Designing a nanobody against an acylphosphatase

The target is an acylphosphatase from the Patescibacteria group: MKHLDILLSGRVQGVGLRYQAKETADKLGLYGCARNLNDGGVFIEAEGNKSSLNQFLEWLKSSPGISEIKESEISESKIKGYREFQIY

The starting binder is a nanobody, numbered sequentially along its chain: QVQLVESGGGLVQTGDSLRLSCAASGRSFSDHSVGWFRQAPGKERELVAAISDSGDITYYADFAKGRFTISRDNAKNMLYLRMSSLKPEDTAVYYCAAFDGGTWSTRASRADYWGQGTQVTVSS

Structure prediction before any mutation:
């Protein structure tokens, strides 16, 4: 089990990205959250096995839907114990 | 602080493979996310691939996916980039980079430590 913090910049708000992130996370068995940031970015926390997390990152890299992800910042951090993937 | 030295660059032909190495010294390599960036003439540095401090999470630029493989050996303080199916557009100076705090970014300006670079030239 691992926890990723993912910070996204670009055209990432108002494009359905957080909803699509939840759908993808649910399919991959990942828990966590996705939230809009005041600076126009999106912050995602995702918890799960490394295979599902790597697949989730590949999905994000495709700039899903009408999103355009210009920059990403990713780190591993401590498990928080999410039991579902929520949108805020 | 971390010191980084790249090696393995050279002149190769289209379709060839090449392995770049980055030797790290200084403070704990295993606490850093690391990656490879490249800079072609007249272009900005761009991320090629990154790997988390644990080695479990990897990221590849679109041009690298399926052709390049990043790996690390924390016991030897080494980072590697195996490049296959090389093309003339892969010609660039390749840099090893390290990120404090285990966070890596697609933006070169976020990297905390850099090597001096190794030239890769791919002829047609």
């Amino acid at each position: 089990m691992k926890h990723l913090d993912i910070l996204l910049s670009g055209r990432v708000q108002g494009v359905g990205l957080r909803y699509q992130a939840k759908e993808t996370a649910d399919k991959l068995g990942l828990y966590g959250c996705a939230r809009n940031l005041n600076d126009g970015g999106v912050f995602i926390e995702a918890e799960g096995n490394k295979s599902s997390l790597n697949q989730f990152l590949e999905w994000l890299k495709s700039s899903p839907g009408i999103s355009e992800i210009k920059e990403s910042e990713i780190s591993e951090s401590k498990i928080k114990g999410y039991r579902e993937f929520q949108i805020y | 602080q971390v010191q980084l030295v790249e090696s393995g660059g050279g002149l190769v032909q289209t379709g060839d493979s090449l392995r770049l190495s980055c030797a790290a010294s200084g403070r704990s390599f295993s606490d850093h996310s690391v990656g490879w960036f490249r800079q072609a003439p007249g272009k900005e540095r761009e991320l090629v691939a990154a790997i988390s401090d644990s080695g479990d999470i990897t990221y590849y630029a679109d041009f690298a996916k399926g052709r390049f493989t990043i790996s690390r050996d924390n016991a030897k303080n080494m980072l590697y980039l195996r490049m296959s199916s090389l093309k003339p557009e892969d010609t660039a100076v390749y840099y090893c980079a390290a990120f404090d705090g285990g966070t890596w970014s697609t933006r070169a300006s976020r990297a905390d430590y850099w090597g001096q670079g190794t030239q890769v030239t791919v002829s047609s």

Every effect reported here rests on a computed assessment of a predicted structure, and neither structures nor outcomes are measured.

What happens with asparagine in place of Ser54, in the binder's CDR2 loop? Computed binding goes down. The serine hydrogen-bonds to target Glu76, and the longer amide may fit that spot less well, but the model cannot place the mutant reliably, so the cause is uncertain. Ser54 stays.

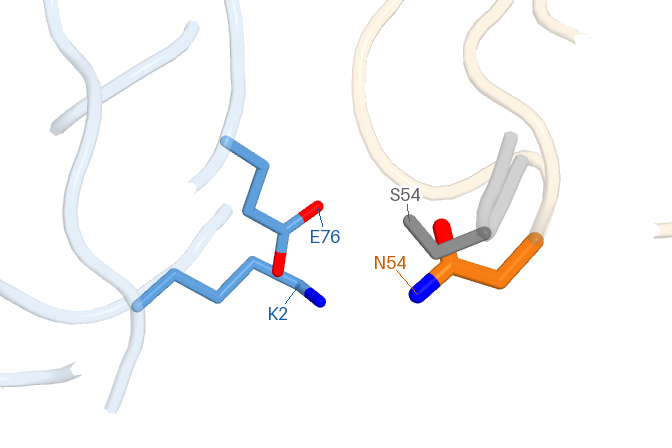
Asparagine in place of Ser54 near target Lys2 and Glu76, with the old side chain gray, the new one orange and target residues blue. Only one of the repeated predictions is pictured each time, with dashes for its possible hydrogen bonds; only those that persist from model to model count as bonds in the text.

How does the binder fare with isoleucine in place of Trp104, in CDR3? Predicted binding is improved. Isoleucine keeps the backbone hydrogen bond with target Ile74 but gives up the tryptophan's packing against it. Binder Tyr59 now rests on Ile74, so the smaller side chain may make room for it, although a few contacts elsewhere are lost. This becomes the best design so far.

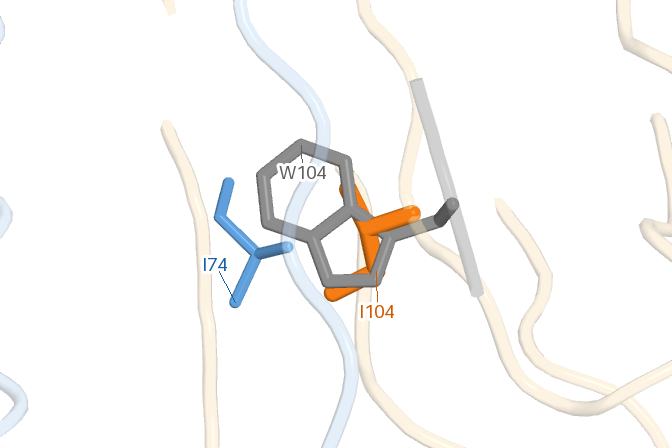
Isoleucine in place of Trp104, beside target Ile74.

What about asparagine in place of its neighbor Thr103? This is predicted to be harmful. In the best design so far, the threonine hydrogen-bonds to target Ser75, whereas asparagine only lies against it. Binder Ser52 also loses its hydrogen bond to target Glu76. These losses probably explain the decline, and Thr103 remains.

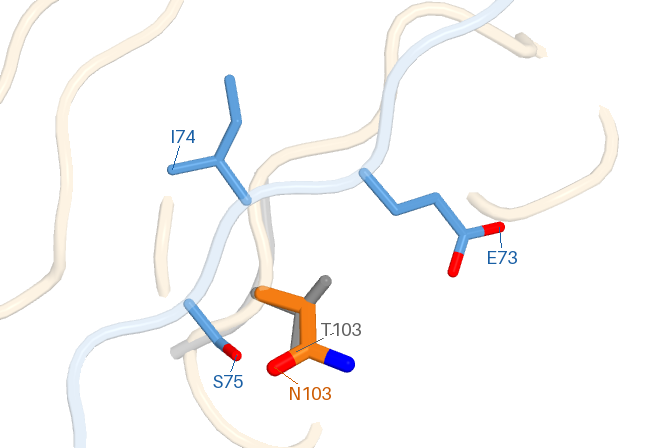
Asparagine in place of Thr103, with target Glu73, Ile74 and Ser75.

What follows from threonine in place of Asp53 and aspartate in place of Ser54, both in CDR2? Computed binding goes up, and both are kept. Thr53 makes no lasting contact but removes a negative charge near target Glu76. Asp54 trades the serine's hydrogen bond to Glu76 for a salt bridge with target Lys2, though it too lies near the glutamate. Shifting the charge to where a lysine can pair with it plausibly helps, but neither substitution can be credited alone.

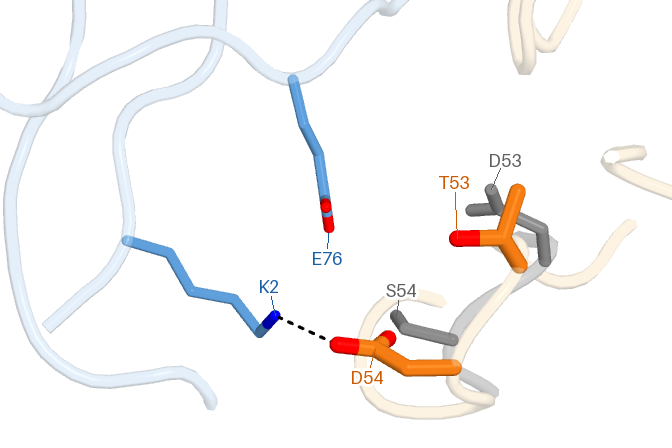
Threonine in place of Asp53 and aspartate in place of Ser54, with target Lys2 and Glu76.

How does a mutant with proline in place of Ser52 in CDR2 and tyrosine in place of Ser105 in CDR3 compare? Predicted binding is sharply reduced. Tyrosine still lies against target Glu73 but lacks the serine's hydrogen bond to it, and binder Thr103 loses its bond to target Ser75. Ser52 only grazes target Glu76, so any harm from proline may come through the loop's shape. Both serines stay.

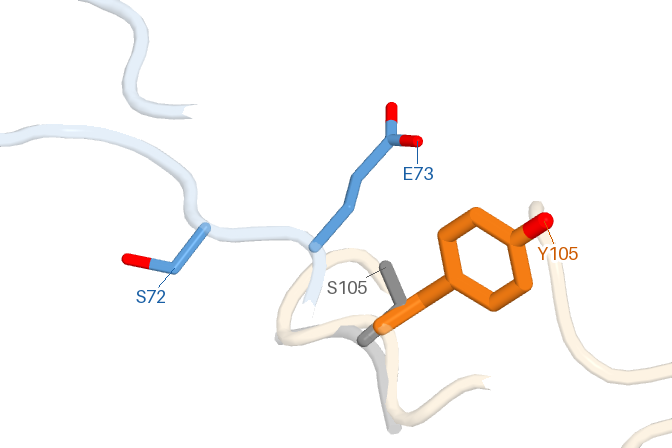
Tyrosine in place of Ser105, with target Ser72 and Glu73.

What is the effect of tyrosine in place of Asp56 and tryptophan in place of Ile57, in CDR2? The pair is predicted to destabilize the complex greatly and is dropped. Tryptophan touches more of the target, including Leu4, Leu53 and Leu57. However, tyrosine forfeits the aspartate's salt bridges with target Lys2 and Lys50, and binder positions 56 and 58 both lose backbone hydrogen bonds to target Asn54. Extra packing apparently cannot repay those losses.

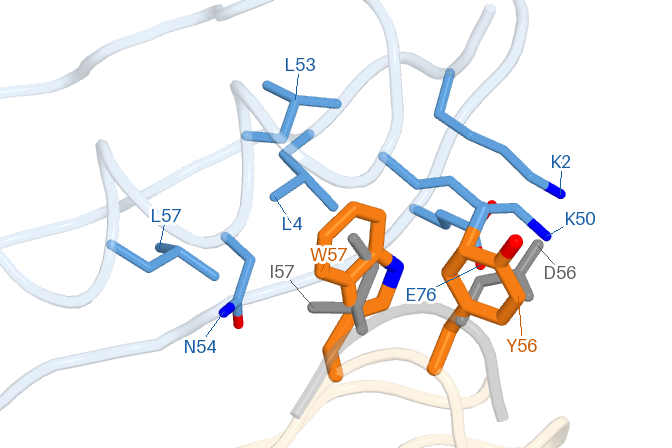
Tyrosine in place of Asp56 and tryptophan in place of Ile57, near target Lys2, Leu4, Lys50, Leu53, Asn54 and Leu57.

Does valine in place of Ala111, in CDR3, make a difference? It is predicted to be helpful and joins the best design so far. Neither side chain holds a contact with the target, but binder Thr106 gains a hydrogen bond to target Glu71. The branched valine may act indirectly by settling the loop.

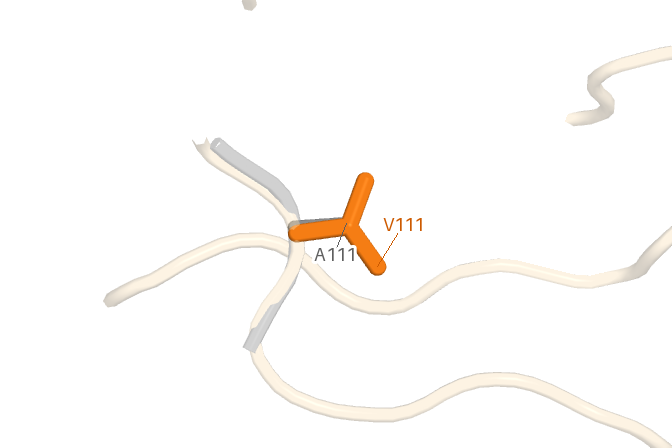
Valine in place of Ala111, with no target residue close enough to draw.

What comes of proline in place of Thr58 in CDR2, with lysine in place of Arg110 in CDR3? Computed binding goes down, so neither is retained. Lysine preserves the arginine's salt bridge with target Glu73. Proline, which has no backbone NH to donate, loses the threonine's backbone hydrogen bond to target Asn54. That makes it the likelier cause, though the pairing leaves this open.

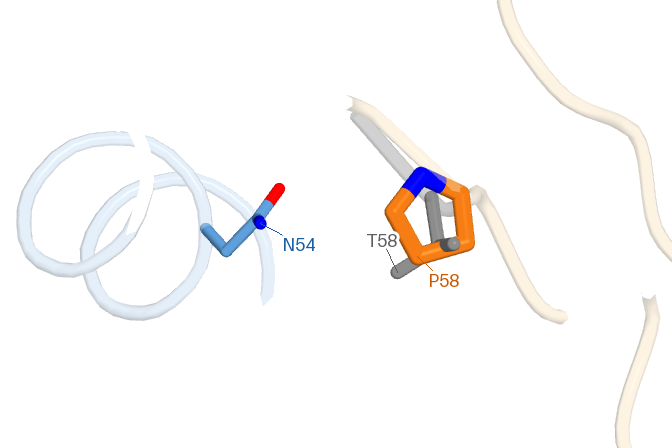
Proline in place of Thr58, beside target Asn54.

How does CDR2 respond to valine in place of Asp56 and proline in place of Ile57? Predicted binding falls steeply. Valine makes a backbone hydrogen bond to target Lys2, but the salt bridges with Lys2 and Lys50 and the bond to target Asn54 disappear. Proline packs on target Leu4, Leu57 and Ile74, while binder Tyr59 loses its packing on Ile74. Binder Asp54 picks up target Lys50, seemingly too little to compensate. The mutant is set aside.

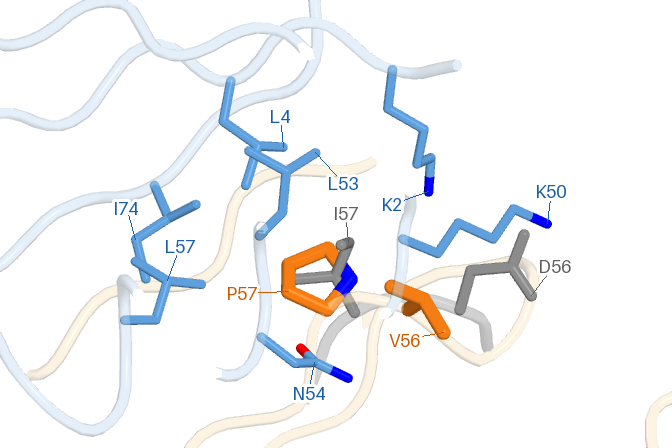
Valine in place of Asp56 and proline in place of Ile57, near target Lys2, Leu4, Lys50, Asn54, Leu57 and Ile74.

What if the binder has phenylalanine in place of Tyr59 in CDR2 and tryptophan in place of Ile104 in CDR3? Predicted binding is reduced. Phenylalanine keeps the packing on target Lys61 and Ile74 but has no hydroxyl to bond with target Ser72. Tryptophan packs on Ile74 again, while binder Thr106 loses its bond to target Glu71. Both substitutions may contribute, since isoleucine has already outdone tryptophan here. Tyr59 and Ile104 stay.

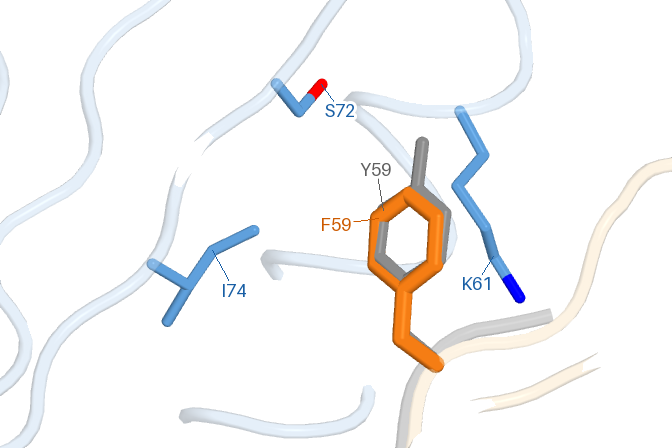
Phenylalanine in place of Tyr59, with target Lys61, Ser72 and Ile74.

And arginine in place of Ile57, on its own? Computed binding goes far down, and Ile57 is kept. The isoleucine packs on target Lys2 and Leu4, while arginine holds only Leu4, and binder Thr58 loses its backbone bond to target Asn54. A long, positive side chain probably suits neither the leucine nor the nearby lysines.

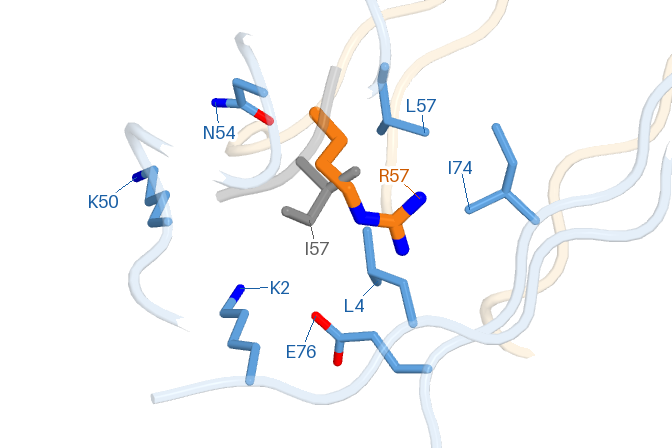
Arginine in place of Ile57, near target Lys2, Leu4, Lys50, Asn54, Leu57, Ile74 and Glu76.

What does arginine in place of Ser52 do in CDR2? It is predicted to be very harmful and is discarded. Where serine has no lasting contact, arginine forms a salt bridge with target Glu76. Yet binder Ile57 leaves target Lys2, and binder Thr103 and Thr106 lose hydrogen bonds to target Ser75 and Glu71. Its bulk seems to disturb both loops, outweighing the new charge pair.

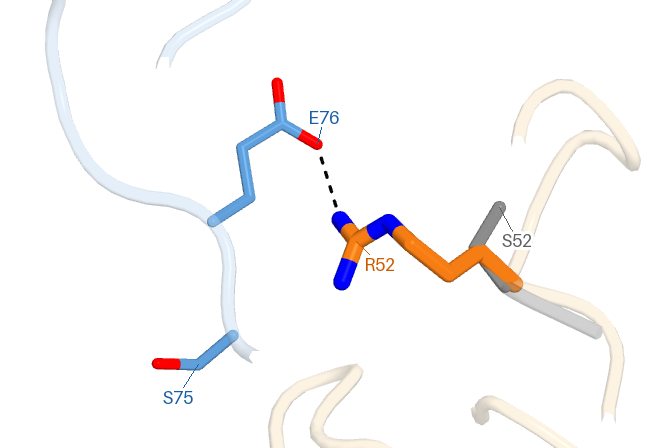
Arginine in place of Ser52, with target Ser75 and Glu76.

What changes with serine in place of Asp31 in CDR1 and alanine in place of Asp112 in CDR3? Predicted binding is essentially unchanged. Neither position engages the target before or after, which likely explains the tolerance. A salt bridge between framework Asp62 and target Lys61 appears without evident benefit, and the best design so far stands.

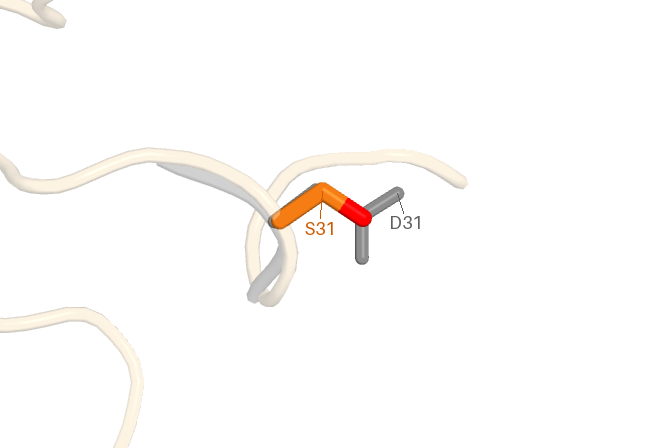
Serine in place of Asp31, with no target residue close enough to draw.

How about arginine in place of His32 in CDR1 and serine in place of Gly102 in CDR3? Together they are predicted to stabilize the complex, and both carry forward. Position 32 has no steady target contact either way. The glycine only brushes target Ile74 and Ser75, whereas serine packs on target Glu76 and hydrogen-bonds to its backbone. This may outweigh binder Thr103's lost bond to Ser75, although Arg32 could also contribute.

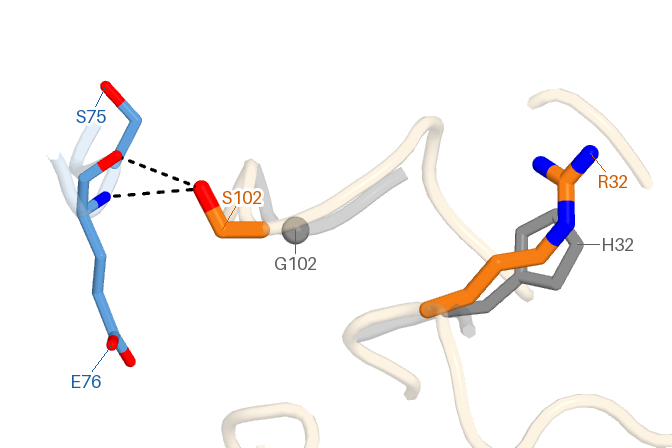
Arginine in place of His32 and serine in place of Gly102, with target Ser75 and Glu76.

What happens, then, with alanine in place of Ser102? Computed binding goes down. Alanine loses both the hydrogen bond and the packing with target Glu76, even as binder Thr103 regains its bond to target Ser75. Only a hydroxyl has been removed, which suggests that this group matters. Ser102 stays.

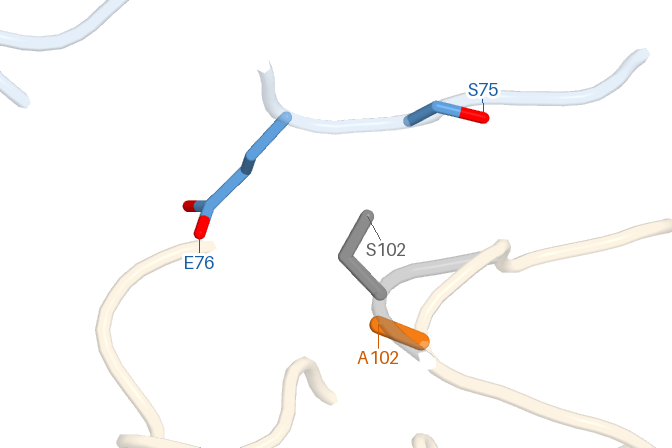
Alanine in place of Ser102, with target Ser75 and Glu76.

And with aspartate in place of Ser102? Predicted binding is reduced, and serine is again retained. Aspartate still packs on target Glu76, but it loses the bond to that residue's backbone and brings two negative charges together. The site appears to favor a small, neutral hydrogen-bond donor.

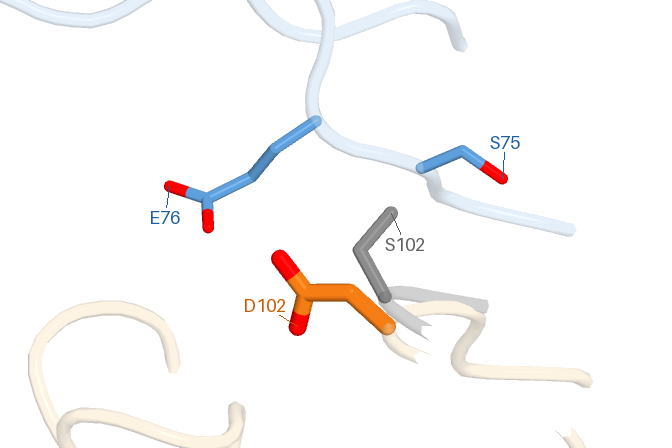
Aspartate in place of Ser102, with target Ser75 and Glu76.

What results from arginine in place of Ser105 and histidine in place of Arg107, in CDR3? The pair is predicted to destabilize the complex and is not adopted. Arg105 replaces a hydrogen bond to target Glu73 with a salt bridge. His107 still packs on target Glu71 but lacks the arginine's bond to target Ser9, and binder Ser102 lets go of target Glu76. These losses apparently exceed the gains.

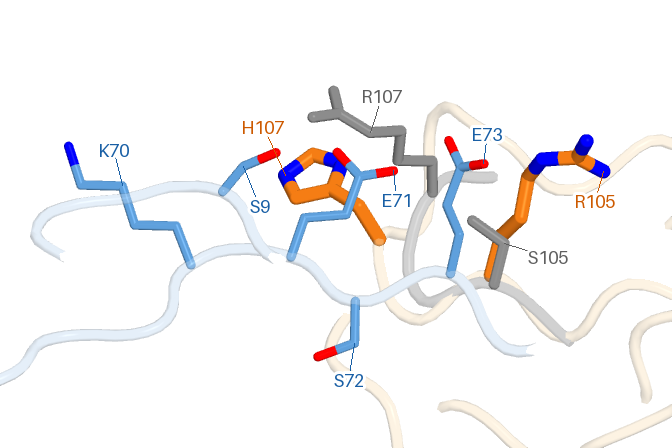
Arginine in place of Ser105 and histidine in place of Arg107, with target Ser9, Lys70, Glu71, Ser72 and Glu73.

Where do leucine in place of Ile57 in CDR2 and alanine in place of Ser105 in CDR3 lead? Computed binding goes down. Leucine keeps target Lys2 and Leu4 but exchanges target Leu53 for Glu76, a less natural partner for a hydrocarbon. Alanine cannot hydrogen-bond to target Glu73, and binder Arg107 loses its bond to target Ser9. Either substitution could be responsible, and neither is kept.

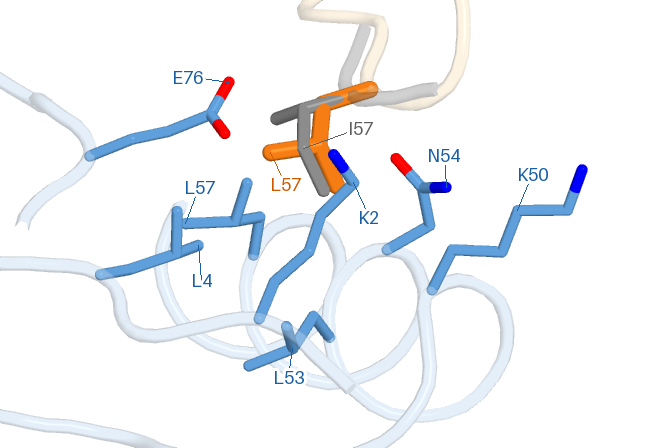
Leucine in place of Ile57, near target Lys2, Leu4, Leu53 and Glu76.

What about glycine in place of Ser52 and asparagine in place of Thr58, in CDR2? They are predicted to be harmless, though they bring no gain and are not carried forward. Glycine gives up only a glancing contact with target Glu76. Asparagine, unlike proline, keeps the backbone hydrogen bond to target Asn54, suggesting that the backbone matters most at position 58.

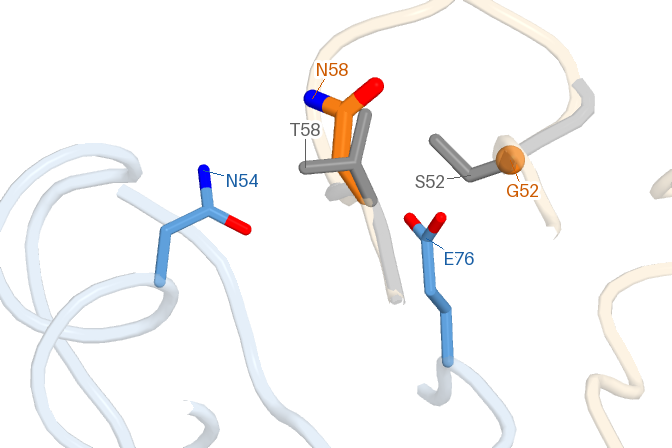
Glycine in place of Ser52 and asparagine in place of Thr58, with target Asn54 and Glu76.

The best design overall carries Arg32, Thr53, Asp54, Ser102, Ile104 and Val111. Its interface is modelled with confidence, and its predicted binding is greatly improved over the start. Its sequence is: QVQLVESGGGLVQTGDSLRLSCAASGRSFSDRSVGWFRQAPGKERELVAAISTDGDITYYADFAKGRFTISRDNAKNMLYLRMSSLKPEDTAVYYCAAFDGSTISTRASRVDYWGQGTQVTVSS

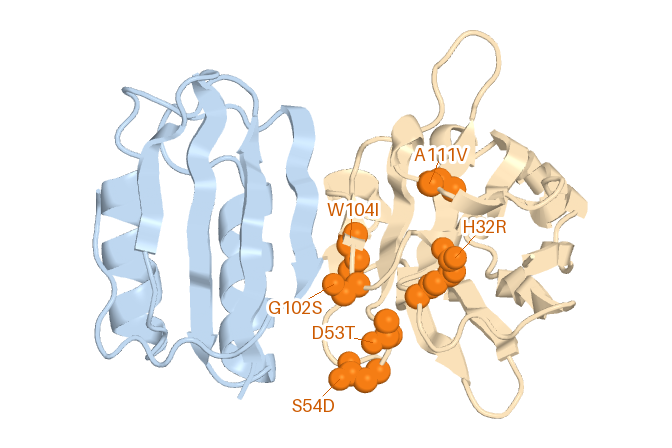
The whole final complex, with the target pale blue, the binder pale orange and side chains that differ from the start as orange spheres.

Against this target, the predictions favor a CDR2 with aspartates at 54 and 56, pairing with target Lys2 and, for Asp56, Lys50. They favor isoleucine at binder position 57 against target Leu4 and Leu53, a backbone at 58 free to bond with target Asn54, and tyrosine at 59 against target Lys61 and Ile74. Framework Tyr60 and Lys65 add contacts with target Lys61 and Glu58.

In CDR3, the predictions favor keeping the backbone bonds from positions 104 and 106 to target Ile74 and Ser72, with isoleucine rather than tryptophan at 104. Small hydroxyl side chains at binder positions 102, 103, 105 and 106 suit the target strand from Glu71 to Glu76. Binder Arg107 reaches target Ser9, Arg110 pairs with target Glu73, and Val111 seems to help indirectly.

The predictions disfavor arginine at binder positions 52 and 57, and alanine or aspartate at 102. Mutants that remove Asp56 or put proline into CDR2 also fare poorly, though always with a second substitution. A new salt bridge or broader packing is not expected to pay when it disrupts the polar contacts already in place.